Substitutions at the Interface of a Minibinder Against Aldoketomutase

The target was an aldoketomutase from Lichenibacterium, an enzyme family better known as glyoxalase I, which helps detoxify methylglyoxal. The binder was an 80-residue helical minibinder. Nothing was measured in the laboratory: the structures were predicted, and each effect was called from a structure prediction model's own scoring of the interface.

Target sequence: MAKPVHSMIRVRDEKRSTDYYARAFGLEQAEKFDFDGFALIYLRHPSSPFELELTVNKDQAKPYDLGDGYGHLAVVVDDVDAEHARFEREGFPATAPKDFKHEGRTLARFFFATDPDGYKIEVIQKGGRFG

Starting design: GREEVLRMLRYLRNWIAEGNYSGVINYVEGEIYGDSPLAARHYREFLRKFKEAVKRGASKEELLALAEELTRLLLEVAAQ

The predicted pose of the binder on its target:
Amino acid sequence: MAKPVHSMIRVRDEKRSTDYYARAFGLEQAEKFDFDGFALIYLRHPSSPFELELTVNKDQAKPYDLGDGYGHLAVVVDDVDAEHARFEREGFPATAPKDFKHEGRTLARFFFATDPDGYKIEVIQKGGRFG
Amino acid sequence: GREEVLRMLRYLRNWIAEGNYSGVINYVEGEIYGDSPLAARHYREFLRKFKEAVKRGASKEELLALAEELTRLLLEVAAQ
């Protein structure tokens, strides 16, 4: 039986990204491994064992080209509209909250956050299909 | 609304200045899932133009002009 344990993204700046994920999503640094040329940082919410792995390449001067094939990390929150209002007050880029519908039924209410490197995070209202 | 569109332009300007074109693309793709079909058409046309411009090495000035045109069109959609 396979259990998902983390997903990795590459980021340009350690402090910028760790500060962002802590402030925006309450992800705490669980561990950091420092290597020659790069570092690995594992971020975790206290309520879940799943981790976001940040790879920080020390010589990365330009923004990453994130490509067109990878989508987003998704998180659930207690109140998506309140969270969106908080994102606006904090200055965290976020799209307007929307209802995701299939054949007339609302499957979720959500918005997308965009992190400092351009990665999307789907922020989903708790209590539906996704948690 | 008008404030949301102007806030978007500020984000797009910052990302273009940084060279973070993936941030522009990913943010605008997130807006396509909204409820306005007319706004969605403007977002899709912007993405087509923006991606093509980045691929051919367009200047930051040209990329900013695309973002400002998108903003103008969305302000027309938001007008009451």
């Amino acid at each position: 039986m396979a259990k998902p344990v983390h997903s990795m993204i590459r980021v340009r700046d350690e402090k910028r990204s760790t500060d962002y994920y802590a402030r925006a999503f309450g992800l705490e640094q669980a561990e950091k491994f420092d290597f020659d040329g790069f570092a690995l940082i594992y971020l975790r919410h206290p309520s879940s064992p799943f981790e976001l792995e940040l790879t920080v390449n020390k010589d990365q001067a330009k923004p990453y080209d994130l490509g067109d094939g990878y989508g987003h990390l998704a998180v659930v929150v207690d109140d998506v509209d309140a969270e969106h209002a908080r994102f606006e007050r904090e200055g965290f880029p976020a799209t307007a909250p929307k209802d995701f519908k299939h054949e007339g039924r609302t499957l979720a209410r959500f918005f997308f956050a965009t992190d400092p490197d351009g990665y999307k995070i789907e922020v989903i209202q708790k209590g539906g299909r996704f948690g | 609304g008008r404030e949301e569109v102007l806030r978007m332009l500020r984000y797009l300007r910052n990302w273009i200045a940084e060279g973070n074109y993936s941030g522009v693309i990913n943010y605008v793709e997130g807006e396509i899932y909204g409820d306005s079909p007319l706004a969605a058409r403007h977002y899709r046309e912007f993405l087509r133009k923006f991606k093509e411009a980045v691929k051919r090495g367009a200047s930051k000035e040209e990329l900013l002009a695309l973002a400002e045109e998108l903003t103008r069109l969305l302000l027309e959609v938001a007008a009451q």

The site on the target combined loops (P63 to D68, F92 to A96, P116 and D117), strands carrying K98, F100, F110, F112, T114 and K120, and the helical residue E88. It therefore offered proline and aromatic surface, exposed backbone, and charges of both signs.

In the starting model, binder helix 1 placed R7 in a salt bridge with the target's E88, although the binder's E4 put a like charge near the same residue. Y11 and W15 lay against P93, and E18 paired with R12 and R16. At the turn into helix 2, the side chains of N20, S22 and N26 hydrogen-bonded to the target's backbone at P116, L66 and G118. Further along, Y27 covered A94 and T95, E29 paired with K120, E31 paired with K98, and Y33 met F110 and F112.

The first mutant carried I to K at position 25, in helix 2, where the isoleucine made no lasting contact with the target. By the model, the mutant was more likely to bind than the parent. The K25 side chain hydrogen-bonded to the backbone of the target's G67, a polar contact that a hydrocarbon side chain cannot make, which probably explains the gain. K25 was carried forward.

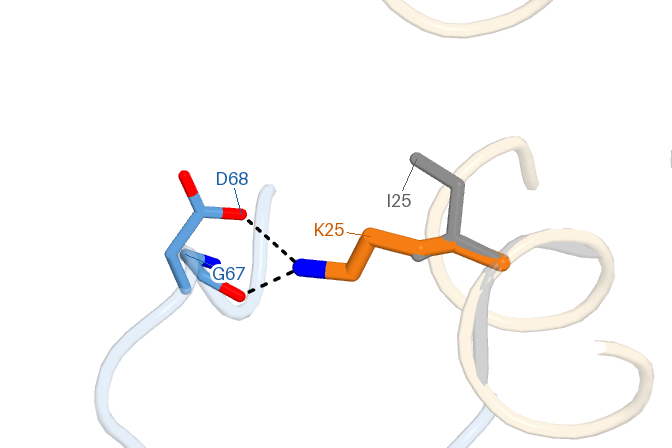
I25K beside the target's G67 and D68, with the old side chain in gray, the new one in orange and the target's residues in blue. In every panel, a dashed line is a polar contact in that particular model; the description keeps to bonds found in a majority of the models.

The next mutant combined K to Y at position 25, E to D at 29, E to D at 31 and Y to F at 33. In the parent, K25 held G67, E29 paired with K120, E31 paired with K98 while resting on T95, and Y33 only brushed K98. The mutant was less likely to bind, by the model. Y25 lost the target, D29 hardly reached K120, and D31 kept K98 but not T95; Y27 also left T95. Aspartate's shorter side chain may account for part of this, but the four substitutions were not separated. The parent was kept.

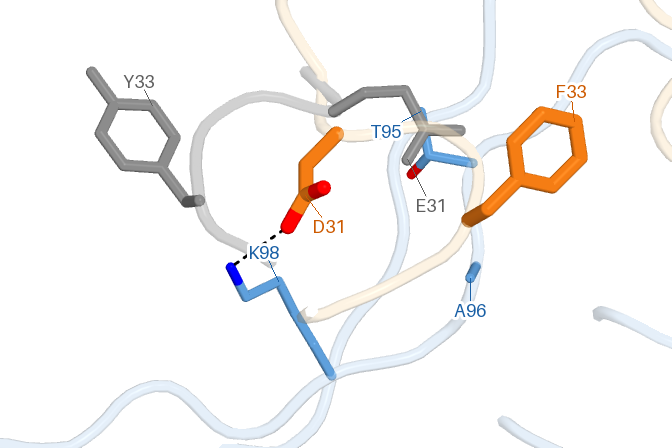
E31D and Y33F near the target's T95, A96 and K98.

Four substitutions then came together: W to T at position 15, N to H at 20, S to L at 22 and E to I at 29. W15 had covered P93 and T114, N20 had touched P63 and bonded to the backbone of P116, S22 had done the same at L66, and E29 had paired with K120. By the model, this mutant was much less likely to bind, and its placement was too uncertain for new contacts to be read. Aromatic surface, polar contacts and a charge were all removed at once, so no single loss can be blamed. The parent stayed.

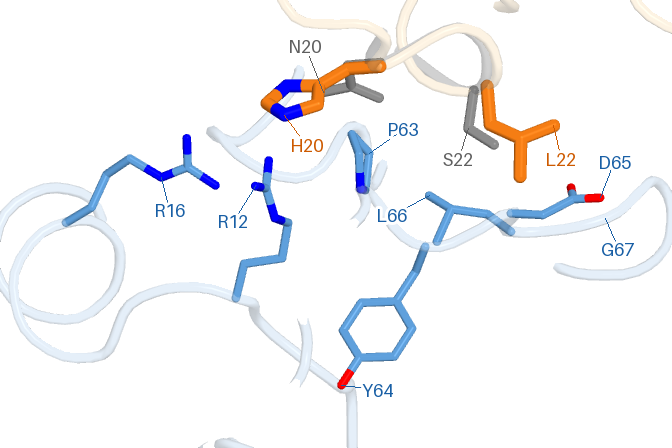
N20H and S22L, with the mutant laid onto the parent's pose, near the target's R12, R16 and P63 to G67.

G to E at position 19 and G to A at position 30 were tried as a pair. G19, in the loop before helix 2, grazed P63; G30, in helix 2, lay close to T95, K98, F112 and K120 without firm contact. The mutant was about as likely to bind as the parent, by the model. E19 still only grazed P63, while A30 settled against F112. One added methyl group is a small nonpolar gain, perhaps too small to register. The pair was not kept.

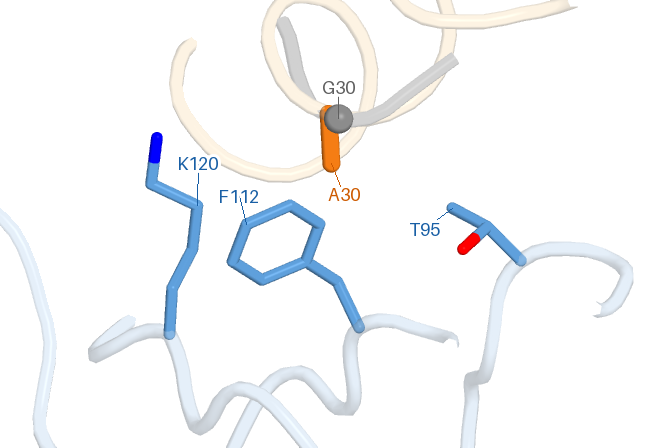
G30A near the target's T95, F112 and K120.

The following mutant had S to N at position 22 and L to R at position 64. S22 bonded to the backbone of L66 and lay against that residue; L64, in helix 4, did not meet the target. Binding became much less likely, by the model, and no dependable pose emerged. The larger amide at 22 or the charge replacing a nonpolar leucine at 64 could be responsible, and the pair does not say which. The parent was retained.

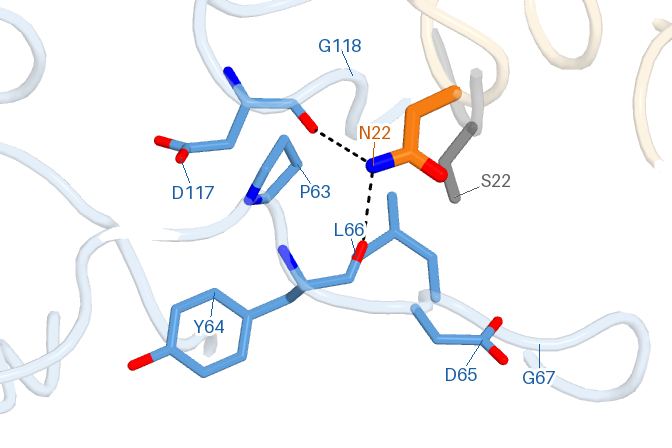
S22N near the target's P63 to G67, D117 and G118.

Next, K to R at position 25 was joined by E to A at position 29. K25 held the backbone of G67, and E29 paired with K120. The model rated this mutant less likely to bind. R25 came near G67 and D68 without a firm contact, and A29 only skimmed K120. Alanine has no charge to offer K120, a likely part of the loss, though arginine's share is unknown. The parent did not change.

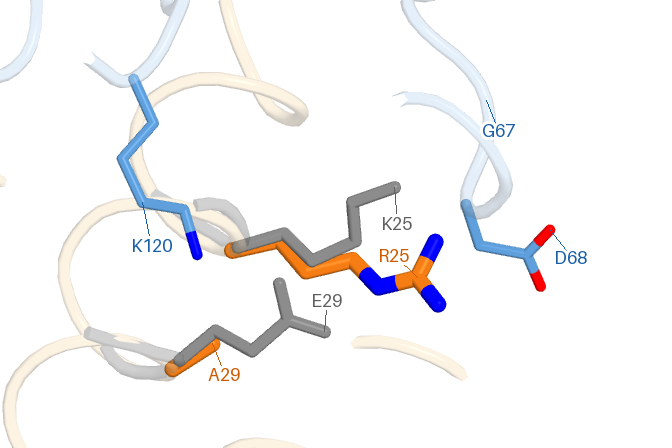
K25R and E29A near the target's G67, D68 and K120.

The same two positions were changed again, to G at 25 and L at 29, again replacing the contacts with G67 and K120. By the model, this mutant was much less likely to bind, and its pose could not be trusted. Neither new side chain can form the polar contact it replaced, which fits the result without dividing the blame. The parent remained in place.

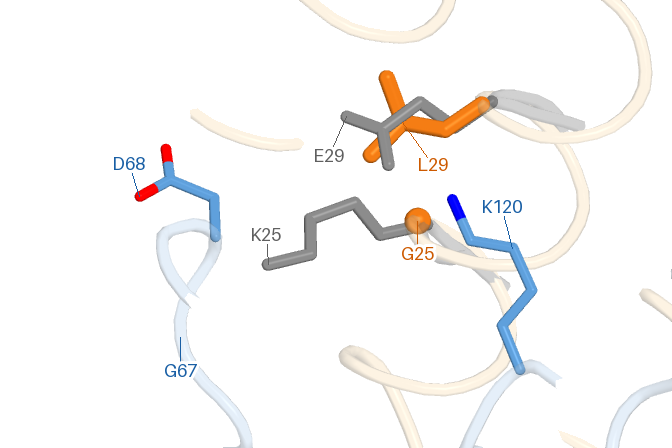
K25G and E29L near the target's G67, D68 and K120.

Another mutant combined L to Y at position 9, G to E at 19, G to A at 23 and L to E at 38. L9 and L38, in helices 1 and 3, were off the target; G19 grazed P63, and G23 grazed T114 and G118. This mutant was more likely to bind than the parent, by the model. Yet none of the four positions gained a firm contact, and E18 lost its salt bridge with R16. The interface does not explain the improvement. All four substitutions were carried forward together.

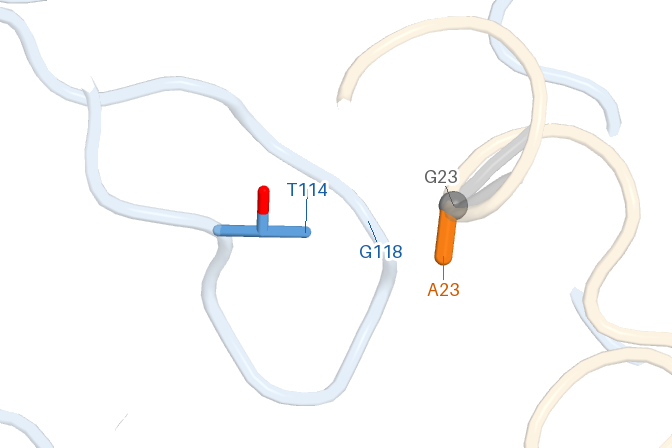
G23A near the target's T114 and G118.

On this new parent, Y to F at position 11 was paired with E to T at position 18. Y11 lay against P93, while E18 made only light contact with R16 and P63. The mutant was less likely to bind, by the model. F11 still covered P93 and reached G91, and E19 now rested on P63, but E31 lost its salt bridge with K98. That lost charge pairing may matter more than the change at 11, though this remains uncertain. The parent was kept.

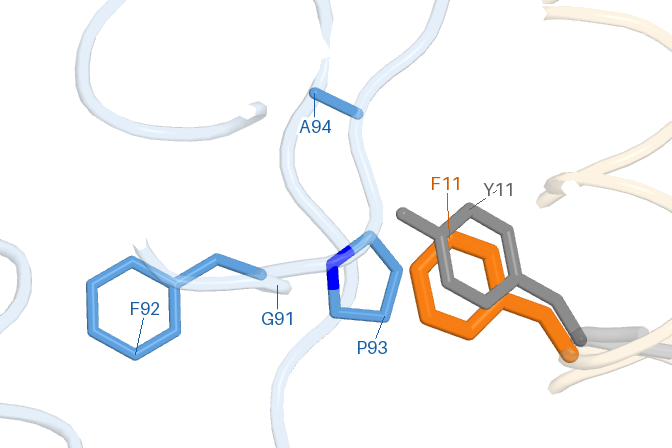
Y11F near the target's G91, F92, P93 and A94.

R to K at position 10 was then combined with G to A at position 30. R10 did not meet the target, and G30 had only loose contacts around F112. By the model, binding was about equally likely. K10 stayed off the target and A30 again lay against F112. The first substitution kept its positive charge and the second added little surface, consistent with no clear effect. Neither was carried forward.

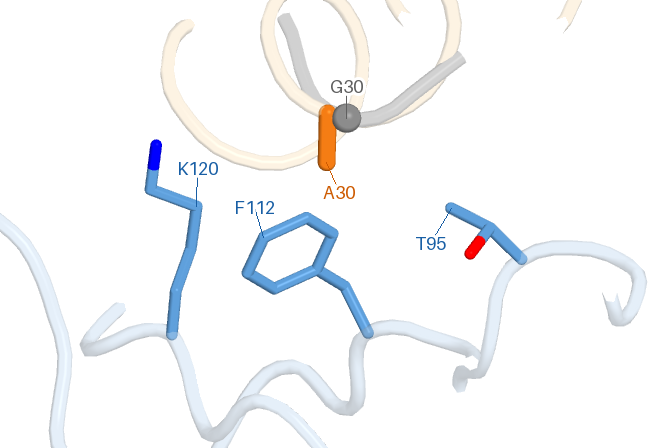
G30A in the R10K mutant, near the target's T95, F112 and K120.

A single substitution, N to H at position 20, tested the loop residue that touched P63 and bonded to the backbone of P116. The mutant was less likely to bind, by the model, even though H20 touched P63 and D117 and bonded to the backbone of D117 and G118. The contacts alone do not explain the loss; the bulkier ring may simply suit this spot less well. N20 stayed.

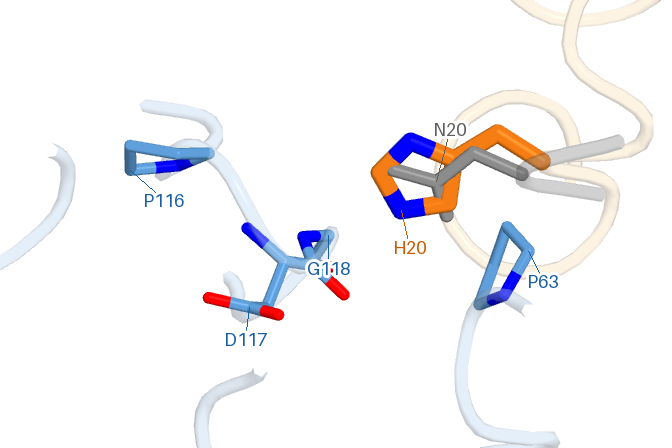
N20H near the target's P63, P116, D117 and G118.

N to I at position 20 was also tried alone, against the same contacts with P63 and P116. Here binding became much less likely, by the model, and the binder had no reliable placement. Isoleucine's side chain cannot hydrogen-bond, a probable reason in a place where asparagine met exposed backbone. The parent was unchanged.

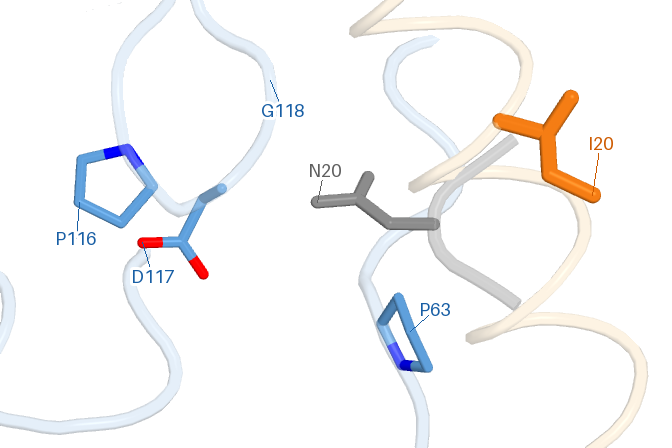
N20I, with the mutant laid onto the parent's pose, near the target's P63, P116, D117 and G118.

S to Y at position 22 came alone as well. In this parent, S22 bonded to the backbone of both Y64 and L66 and lay against L66. The model made the mutant much less likely to bind. Y22 covered Y64, D65 and L66 and bonded to D65, but N20 lost P63 and K25 lost its salt bridge with D68. The large ring probably disturbed its neighbours. Serine was kept.

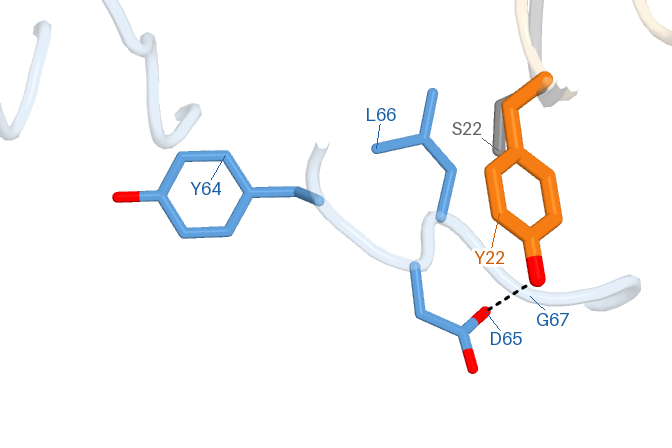
S22Y near the target's Y64, D65, L66 and G67.

G to A at position 30 returned with A to L at position 78, a helix 4 residue away from the target. By the model, the mutant was neither more nor less likely to bind. A30 lay against F112, Y27 gained a side-chain hydrogen bond to the backbone of A94, and Y33 reached F112. Why these extra contacts brought no predicted benefit is unclear. The parent stood.

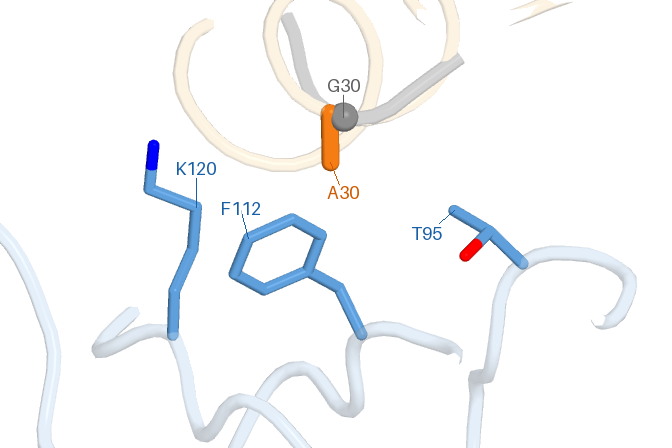
G30A in the A78L mutant, near the target's T95, F112 and K120.

The next set was E to P at position 19, N to G at 20, Y to K at 27 and K to E at 51. E19 grazed P63, N20 held P63 and P116, Y27 covered T95, and K51, in helix 3, paired with D68. The mutant was much less likely to bind, by the model, with no trustworthy pose. A glutamate at 51 would repel D68 if it stayed nearby, but three other changes accompanied it. The parent was retained.

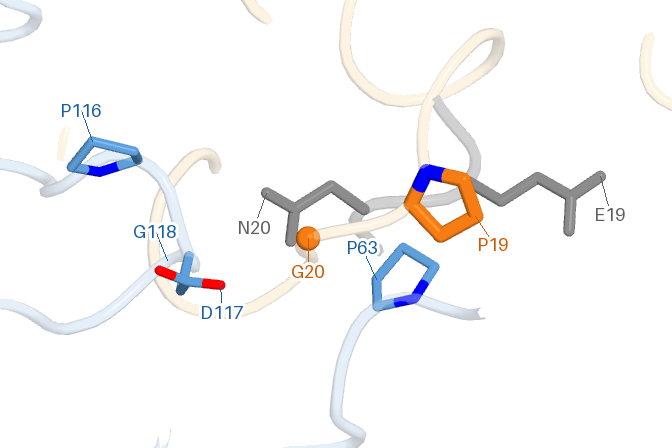
E19P and N20G, with the mutant laid onto the parent's pose, near the target's P63, P116, D117 and G118.

R to Q at position 7, Y to H at 27, E to P at 31 and Y to W at 33 followed. R7 paired with E88, Y27 covered T95, E31 touched T95 and paired with K98, and Y33 brushed K98. Binding was less likely, by the model. Q7 and W33 lost the target; H27 moved to P93 and A94 and bonded to T114, and P31 met F112. The loss of two charge pairs is a plausible cause, but the set was not taken apart. The parent held.

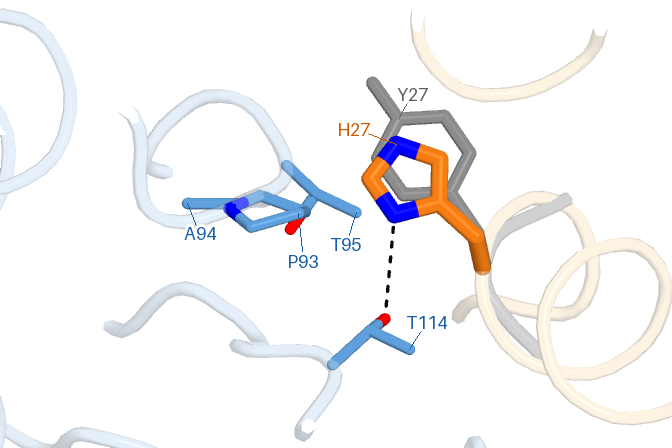
Y27H near the target's P93, A94, T95 and T114.

G to A at position 30 was next joined by L to Q at position 73, in helix 4 and clear of the target. The mutant matched the parent in its likelihood of binding, by the model. A30 met F112 as before, and Q73 touched nothing on the target. A small nonpolar contact again appeared to count for little. The parent continued.

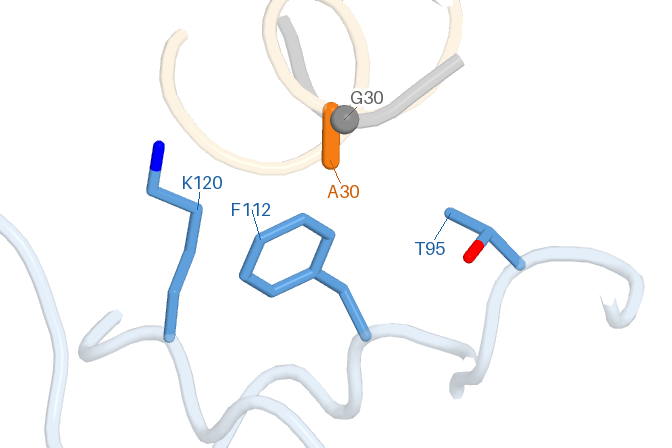
G30A in the L73Q mutant, near the target's T95, F112 and K120.

S to W at position 22 was combined with E to T at position 31. S22 bonded to the backbone of Y64 and L66; E31 touched T95 and paired with K98. By the model, the mutant was much less likely to bind. W22 spread over D65 to D68 and bonded to D65, T31 kept T95, and D35 took up a salt bridge with K98. However, N20 lost P63, and K25 lost both G67 and D68. Crowding by the large indole is the likeliest reading. The parent was kept.

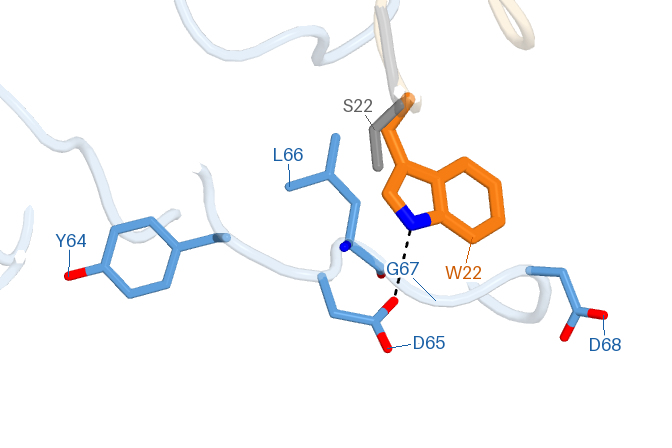
S22W near the target's Y64, D65, L66, G67 and D68.

G to A at position 30 was then paired with Y to K at position 43, a helix 3 residue off the target. This mutant was more likely to bind than the parent, by the model. A30 lay against F112, and K43 stayed off the target. Y27 gained a side-chain bond to the backbone of A94, and the backbones of E31 and Y33 bonded to K98, while E31's salt bridge with K98 and R7's packing against E88 were lost. Because A30 had made no clear difference beside other partners, Y43K may have contributed, but it was never tested alone. Both substitutions were carried forward.

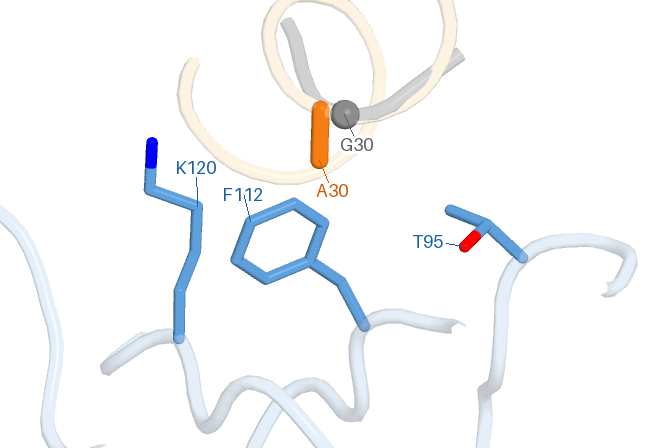
G30A in the Y43K mutant, near the target's T95, F112 and K120.

This last mutant was the best design overall, and by the model much more likely to bind than the starting design. It differed by L9Y, G19E, G23A, I25K, G30A, L38E and Y43K.

Final design: GREEVLRMYRYLRNWIAEENYSAVKNYVEAEIYGDSPEAARHKREFLRKFKEAVKRGASKEELLALAEELTRLLLEVAAQ

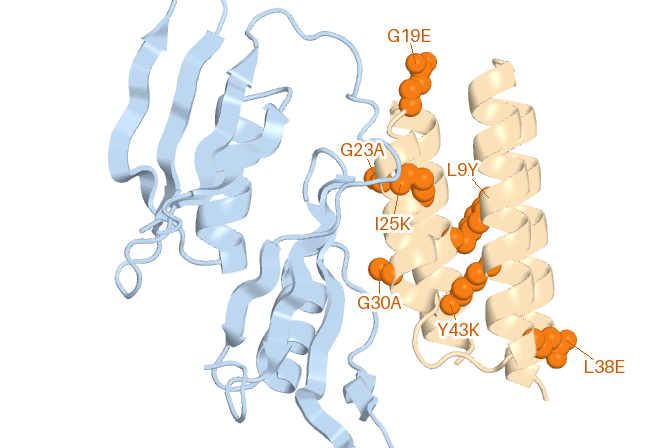
The whole final complex, with the target in pale blue, the binder in pale orange and the side chains that differ from the start as orange spheres.

Taken together, the predictions favored a binder that meets this target's exposed loop backbone with small polar side chains. Position 22 called for serine: asparagine, leucine, tyrosine and tryptophan all came with large predicted losses, and tyrosine did so alone. Position 20 favored asparagine; histidine was worse and isoleucine far worse, each tested singly. Lysine at 25 clearly improved on isoleucine, and in the final model it served both G67 and D68, with K51 also pairing with D68. Its other replacements were tried only in company.

Around P93 to T95, the final model used the aromatic side chains of Y11, W15 and Y27. Replacing them accompanied losses, but never in isolation. R7 suited the acidic E88, and glutamate at 31 suited the region of T95 and K98. Glutamate at 29 could pair with K120, and every mutant that replaced it fared worse, though always alongside other changes. Alanine was well tolerated at 30, against F112.

What the predictions advise against is bulk at 22, a purely nonpolar side chain at 20, and, more tentatively, giving up charges that face E88, K98, K120 or D68. Extra contacts were no guarantee of a better prediction, and some gains came with changes away from the target that its contacts cannot explain.